Target, a bacterial cytotoxic translational repressor from a toxin-antitoxin stability system: MSYEVKIKKKVARRLKKLPVNVQKLLFLLIEDLKADGPIQKSWSNFSPLGDDIFHCHLNYRYVACWTHRQGEIEIEVYYVGSREKAPY

Starting binder, a nanobody (VHH): EVQLVESGGGVVQPGGSLRLSCAASGFTLGLYVSYWYRQAAGIERELIAAISYSGSIYYVDSVKGRFTISRDNSENTMYLQMNSLRAEDTGLYYCARQLGADEPLPPEGQVLVSWGQGTLVTVSS

Here is the predicted structure of the unmutated complex.
Amino acid sequence: MSYEVKIKKKVARRLKKLPVNVQKLLFLLIEDLKADGPIQKSWSNFSPLGDDIFHCHLNYRYVACWTHRQGEIEIEVYYVGSREKAPY
Amino acid sequence: EVQLVESGGGVVQPGGSLRLSCAASGFTLGLYVSYWYRQAAGIERELIAAISYSGSIYYVDSVKGRFTISRDNSENTMYLQMNSLRAEDTGLYYCARQLGADEPLPPEGQVLVSWGQGTLVTVSS
Repeated sequence: MSYEVKIKKKVARRLKKLPVNVQKLLFLLIEDLKADGPIQKSWSNFSPLGDDIFHCHLNYRYVACWTHRQGEIEIEVYYVGSREKAPY
Repeated sequence: EVQLVESGGGVVQPGGSLRLSCAASGFTLGLYVSYWYRQAAGIERELIAAISYSGSIYYVDSVKGRFTISRDNSENTMYLQMNSLRAEDTGLYYCARQLGADEPLPPEGQVLVSWGQGTLVTVSS
């Protein structure tokens, strides 16, 4: 089953300001989300944060957060940034 | 137990080719994001290529077009085909696997991977 991944505009505007290694890891995560959906146990410290809300660590300092409503094909990445400022 | 064993390094002339292998045991390689890193003397390790478990591939600009990452899931092995080798490609080459959800995070500042031991590539005339 394939999924469609979109990136919240606020995240997209900031992508070029992320460290280069974080941008690379985010690209790989987005491809894995498209292929297998919101459950990403191969990614470090992956866990659900609540109903329809998920995260993983990209590296020690940076996390990605996404949403997926059950039964939908869309996944939205709504945060990529430091874990200390993450909305969870 | 998780193990990654690199092989295929050696001495080659500029313009030559080598194929590196990364044999995995204790886990299924095709279920994880996997990487090749290299380390020149006195420099920190740098990511050069990656393959996601879904098969998406990334290269840094300095190796793009010359190196090819691939994976053989039936052999549980990842490869790096290195063509048109240059002196600046000299270094210790590591394969690495992304740490998964159920694995503890490494100490602060470390890359979130399990490392192999490395294989040496020397490009000299």

The site on the target combines a helical stretch from Asn21 to Asp36, a loop from Gln40 to Phe46, and a patch from His57 to Tyr60. Numbering runs sequentially along each chain and follows no antibody scheme. All structures and outcomes here are computed predictions, not measurements. Each trial edits the running best, which at first is the starting binder.

## Trial 1: S54G

Q: Binder Ser54, in CDR2, hydrogen-bonds to target Asp32. Which way does predicted affinity move with S54G?

A: Sharply downward, and the edit is dropped. The variant cannot be placed reliably on the target. Glycine has no hydroxyl to offer the carboxylate and may also loosen the loop.

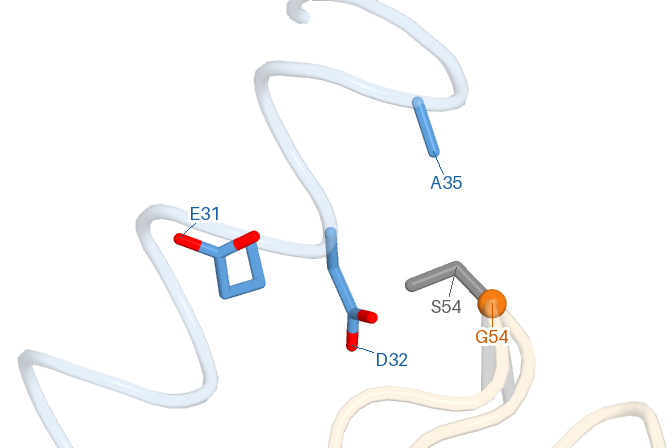
S54G laid onto the earlier design's pose, with the old side chain gray, the new residue orange, and target Glu31, Asp32 and Ala35 blue. In every panel, a dashed line is a polar contact in that particular model; the text counts only contacts that most of the models share.

## Trial 2: Y53G

Q: Binder Tyr53, in CDR2, rests against target Asp32, Asp36 and Ser42 and hydrogen-bonds to Asp36 and Gln40. Is Y53G likely to gain or lose affinity?

A: It is predicted to lose a great deal, so tyrosine stays. No dependable binding arrangement emerges, probably because the ring's packing and the hydroxyl's bonds vanish together.

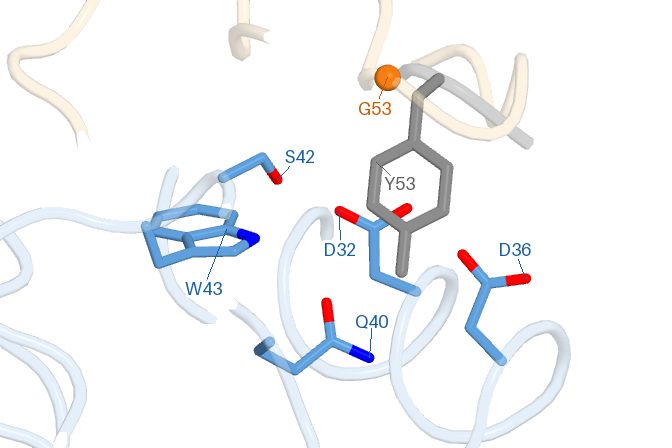
Y53G beside target Asp32, Asp36, Gln40 and Ser42.

## Trial 3: E108F and L112H

Q: In the binder's CDR3, Glu108 touches and hydrogen-bonds to target Tyr60, while Leu112 lies against target Ser44, His57 and Asn59. Can E108F with L112H out-bind the running best?

A: No, it is predicted to fall far short, and neither edit is kept. Its placement is uncertain. The loss of glutamate's hydrogen bond, a polar ring in leucine's place, or both could be responsible.

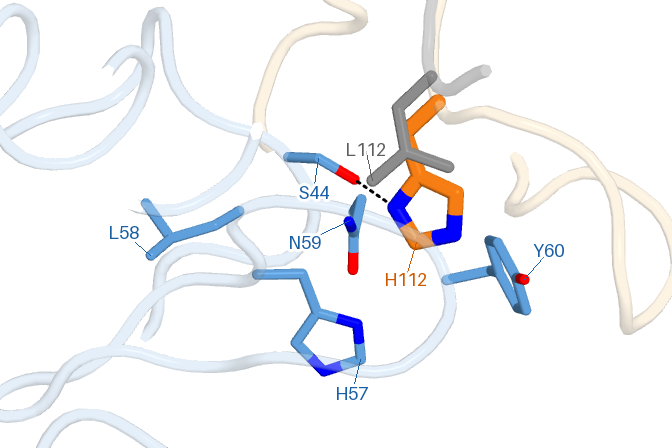
L112H beside target Ser44, His57, Asn59 and Tyr60.

## Trial 4: L112P

Q: L112P alone replaces the binder leucine that meets target Ser44, His57 and Asn59. Is this variant predicted to be the better binder?

A: No, it is predicted to be far worse, and leucine stays. There is no trustworthy model of its contacts, but proline lacks leucine's reach and may distort the CDR3 backbone.

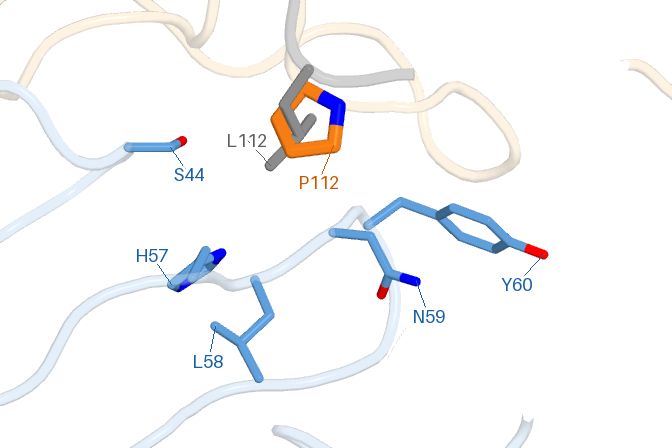
L112P beside target Ser44, His57 and Asn59.

## Trial 5: V33P

Q: Binder Val33, in CDR1, sits against target Trp43. Which way does predicted affinity move with V33P?

A: Sharply upward, making this the running best. Pro33 keeps the contact with target Trp43 and adds Ser42. In the binder's CDR2, Ser52 now touches target Leu28, and Ser54 gains packing and a backbone hydrogen bond with target Asp32. Proline's rigid ring may shape CDR1 so that the neighbouring loop also seats better.

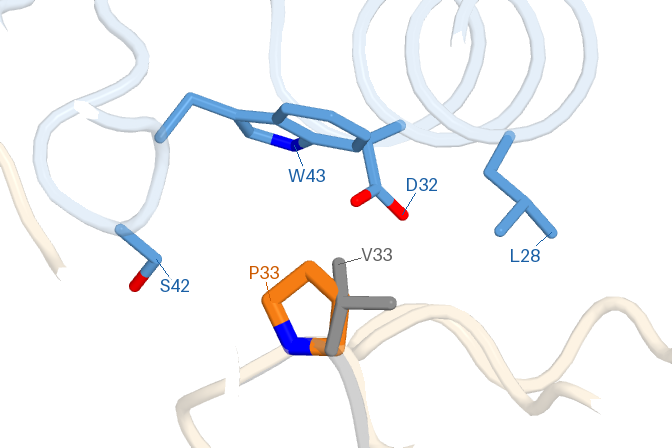
V33P beside target Leu28, Asp32, Ser42 and Trp43.

## Trial 6: L105Y and E108D

Q: In the binder's CDR3, Leu105 touches target Asn45 and Glu108 leans on target Tyr60. Is L105Y with E108D likely to gain or lose affinity?

A: A large loss is predicted, and both edits are dropped. Tyr105 hydrogen-bonds to target His57, but Asp108 has no lasting contact and binder Ser54 loses its packing against target Asp32. Aspartate may be too short to reach target Tyr60, though the pair does not isolate that effect.

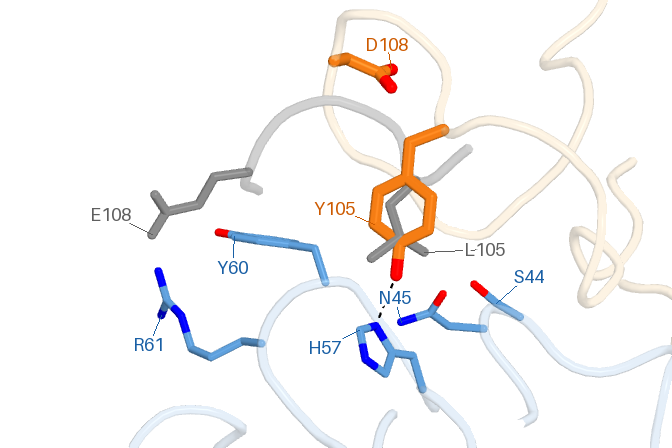
L105Y and E108D beside target Asn45, His57 and Tyr60.

## Trial 7: Q98R

Q: Binder Gln98, in CDR3, lies against target Trp43 and hydrogen-bonds to Ser44. Can the Q98R variant out-bind the running best?

A: No, its predicted binding is far weaker, so glutamine stays. The complex takes no reliable shape. Arginine's extra length and charge are probably hard to accommodate so close to the target loop.

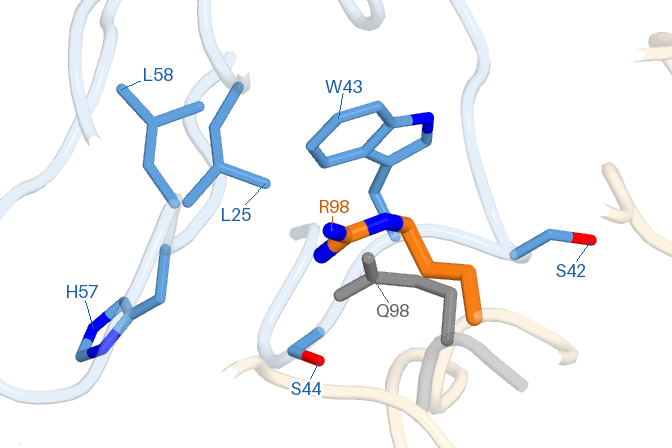
Q98R beside target Ser42, Trp43 and Ser44.

## Trial 8: S56N

Q: Binder Ser56, in CDR2, touches and hydrogen-bonds to target Glu31. Is the S56N variant predicted to be the better binder?

A: No, it is predicted to be much worse and is set aside. Asn56 still touches Glu31 but makes no hydrogen bond, and binder Ser54 loses its packing against target Asp32. A small hydroxyl seems to fit this acidic stretch better than a larger amide.

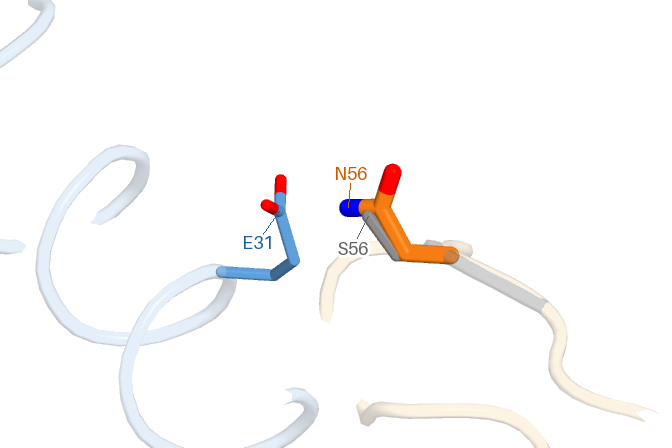
S56N beside target Glu31.

## Trial 9: Y58V

Q: Binder Tyr58, in CDR2, rests on target Lys24. Which way does predicted affinity move with Y58V?

A: Upward, and Y58V joins V33P in the running best. Val58 touches target Phe27 and Leu28 as well as Lys24, and binder Tyr59 gains a backbone hydrogen bond to that lysine. A compact, branched side chain probably lets this segment settle against the nonpolar part of the helix.

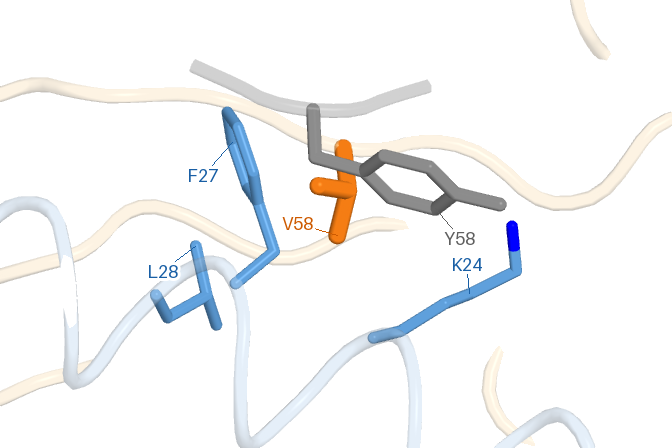
Y58V beside target Lys24, Phe27 and Leu28.

## Trial 10: Y35R

Q: Binder Tyr35, in CDR1, contacts target Leu25. Is Y35R likely to gain or lose affinity?

A: It is predicted to lose heavily, so tyrosine stays. Arg35 still reaches Leu25, while binder Gln98 trades its hydrogen bond to target Ser44 for one to the Ser42 backbone. The likely cost is placing a charge against a hydrophobic surface.

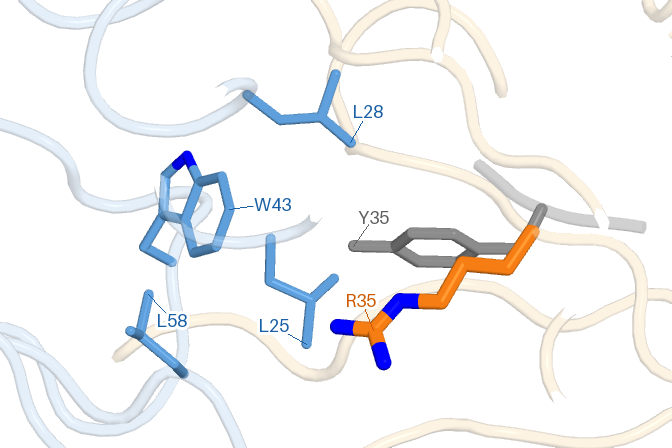
Y35R beside target Leu25, Leu28, Trp43 and Leu58.

## Trial 11: S34M and L105H

Q: Binder Ser34, in CDR1, has no consistent target contact, and binder Leu105 touches target Asn45. Can S34M with L105H out-bind the running best?

A: Yes, it is predicted to, and both edits are carried forward. His105 lies against target His57 and hydrogen-bonds to it, while Met34 makes no lasting contact. A polar ring plausibly suits His57, but methionine could help from within the nanobody, so neither edit earns the credit alone.

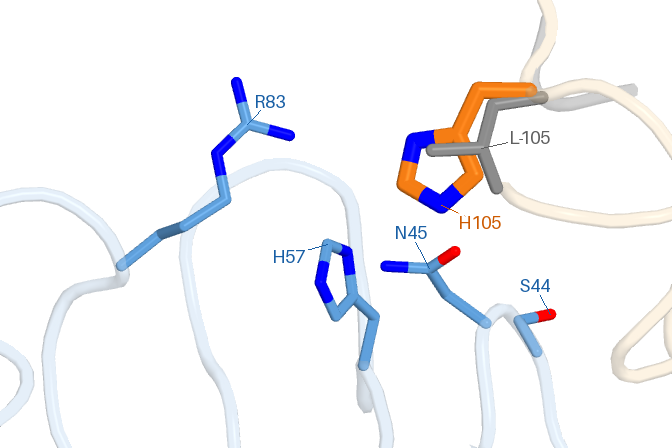
L105H beside target Ser44, Asn45, His57 and Arg83.

## Trial 12: L112F

Q: Binder Leu112 still nestles against target Ser44, His57 and Asn59. Is the L112F variant predicted to be the better binder?

A: No, it is predicted to be worse, and leucine stays. Phe112 keeps those contacts and adds target Tyr60, but binder His105 shifts from target His57 to Ser44. The larger ring seems to displace a more useful interaction than it adds.

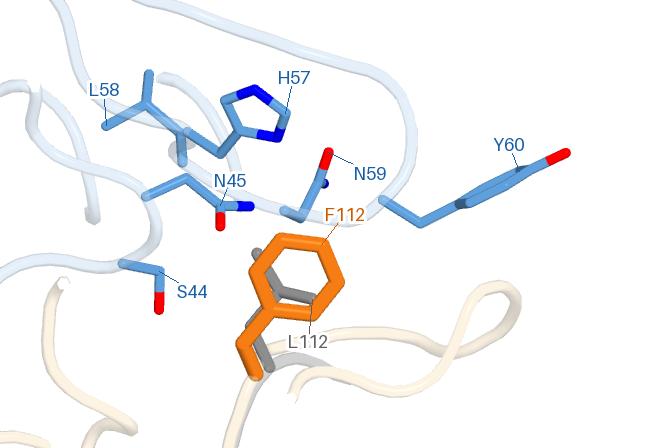
L112F beside target Ser44, His57, Asn59 and Tyr60.

## Trial 13: Y53G and G100F

Q: Binder Tyr53 contacts target Asp32, Asp36, Gln40 and Ser42, while binder Gly100, in CDR3, only grazes the target loop from Lys41 to Asn45. Which way does predicted affinity move with Y53G and G100F?

A: Steeply downward, and neither edit is kept. No convincing placement is found. Y53G was already very costly alone, so the effect of Phe100 cannot be read from this pair.

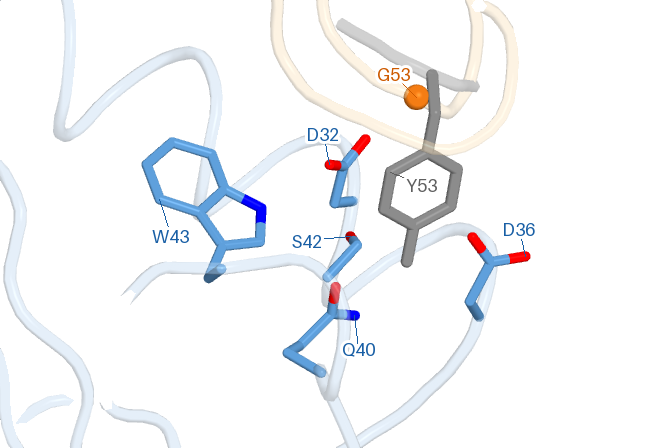
Y53G beside target Asp32, Asp36, Gln40 and Ser42.

## Trial 14: Y32L and S56Y

Q: Binder Tyr32, in CDR1, rests on target Ser42, and binder Ser56 touches target Glu31. Is Y32L with S56Y likely to gain or lose affinity?

A: The predicted loss is large, and both edits are dropped. Leu32 only brushes target Ser42, which also loses its backbone hydrogen bond with binder Leu31 and its contact with Pro33. Tyr56 spreads over target Phe27, Leu28 and Glu31, and binder Ala50 reaches Leu28, but binder Val58 loses Phe27. A loosened CDR1, a crowded CDR2 or both may explain the result.

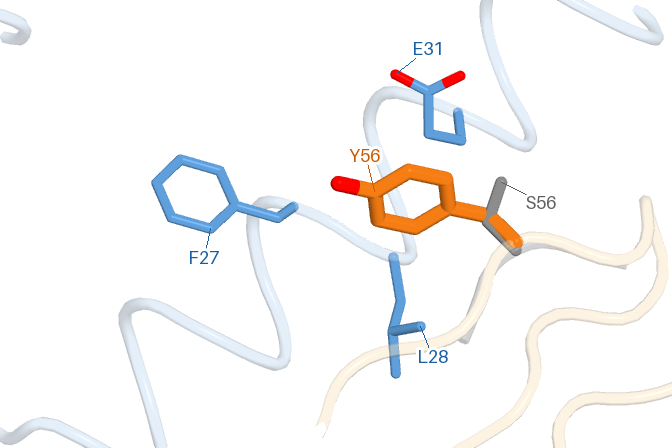
S56Y beside target Phe27, Leu28 and Glu31.

## Trial 15: Y32F

Q: Y32F removes the hydroxyl from the binder ring that rests on target Ser42. Can this variant out-bind the running best?

A: No, the prediction is roughly a tie, and tyrosine stays. Phe32 keeps the contact, suggesting that the hydroxyl contributes little here.

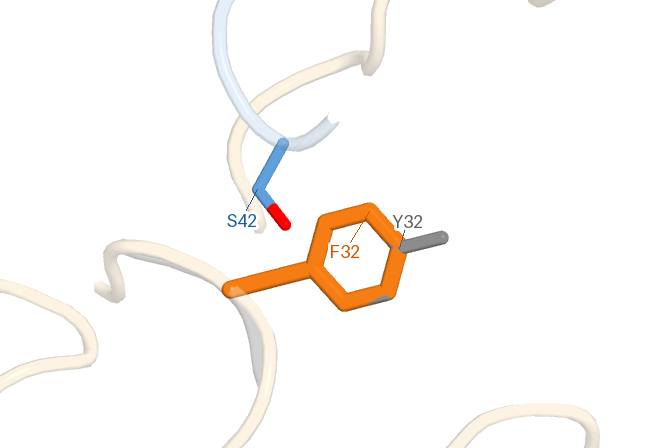
Y32F beside target Ser42.

## Trial 16: Y53F

Q: Binder Tyr53 touches target Asp32, Asp36, Gln40 and Ser42, with hydrogen bonds to Asp36 and Gln40. Is the Y53F variant predicted to be the better binder?

A: No, it is predicted to be worse and is dropped. Phe53 keeps most of the packing but loses the hydrogen bonds and the Ser42 contact. The setback is milder than with glycine, suggesting that ring and hydroxyl both contribute.

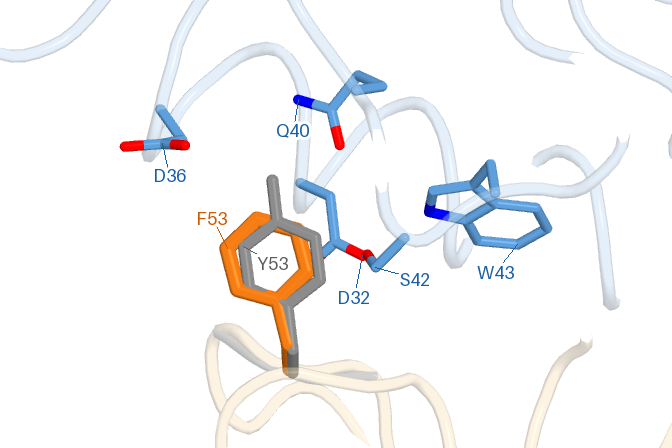
Y53F beside target Asp32, Asp36, Gln40 and Ser42.

## Trial 17: V58F

Q: Binder Val58 sits among target Lys24, Phe27 and Leu28. Which way does predicted affinity move with V58F?

A: Downward, so valine stays. Phe58 keeps Lys24 and Leu28 but loses Phe27. Packing also disappears between binder framework residue Leu47 and target Asn21, and between binder His105 and target His57. Like the original tyrosine, phenylalanine seems too bulky for a close fit.

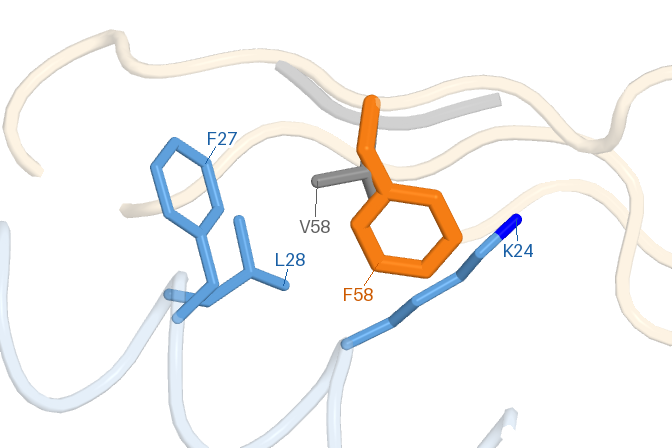
V58F beside target Lys24, Phe27 and Leu28.

## The overall best

The best design comes from trial 11 and carries V33P, S34M, Y58V and L105H. It is predicted to bind far better than the start, and its interface is modelled with confidence.

Its sequence: EVQLVESGGGVVQPGGSLRLSCAASGFTLGLYPMYWYRQAAGIERELIAAISYSGSIVYVDSVKGRFTISRDNSENTMYLQMNSLRAEDTGLYYCARQLGADEPHPPEGQVLVSWGQGTLVTVSS

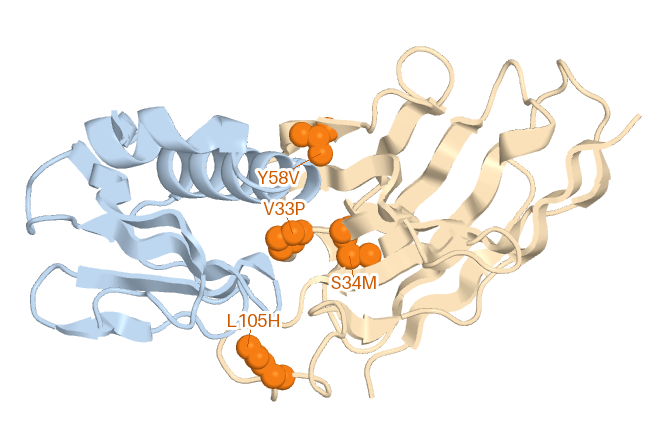
The whole final complex, with the target pale blue, the binder pale orange, and side chains that differ from the start as orange spheres.

## What this target wants

Along the acidic part of the target helix, the predictions favor hydroxyl groups in the binder's CDR2: Ser52 and Ser54 for target Asp32, a small Ser56 beside target Glu31, and Tyr53 for target Asp36 and Gln40. Binder position 58 does best with compact, hydrophobic valine against target Lys24, Phe27 and Leu28, and binder Tyr35 suits target Leu25.

At target Ser42 and Trp43, they favor an aromatic ring at binder position 32, proline at 33 and glutamine at 98. Binder Leu99 and Ala101 pair their backbones with this same loop, though neither is varied. Near target His57, they favor binder Leu112 and His105, the latter tried only alongside Met34. Binder Glu108 reaches target Tyr60, but its own contribution is never isolated.

The predictions argue against glycine at binder positions 53 and 54, arginine at 35 and 98, larger residues at 56, aromatic rings at 58, and proline or phenylalanine at 112. They also disfavor added bulk that gains a contact while costing a neighbour its own.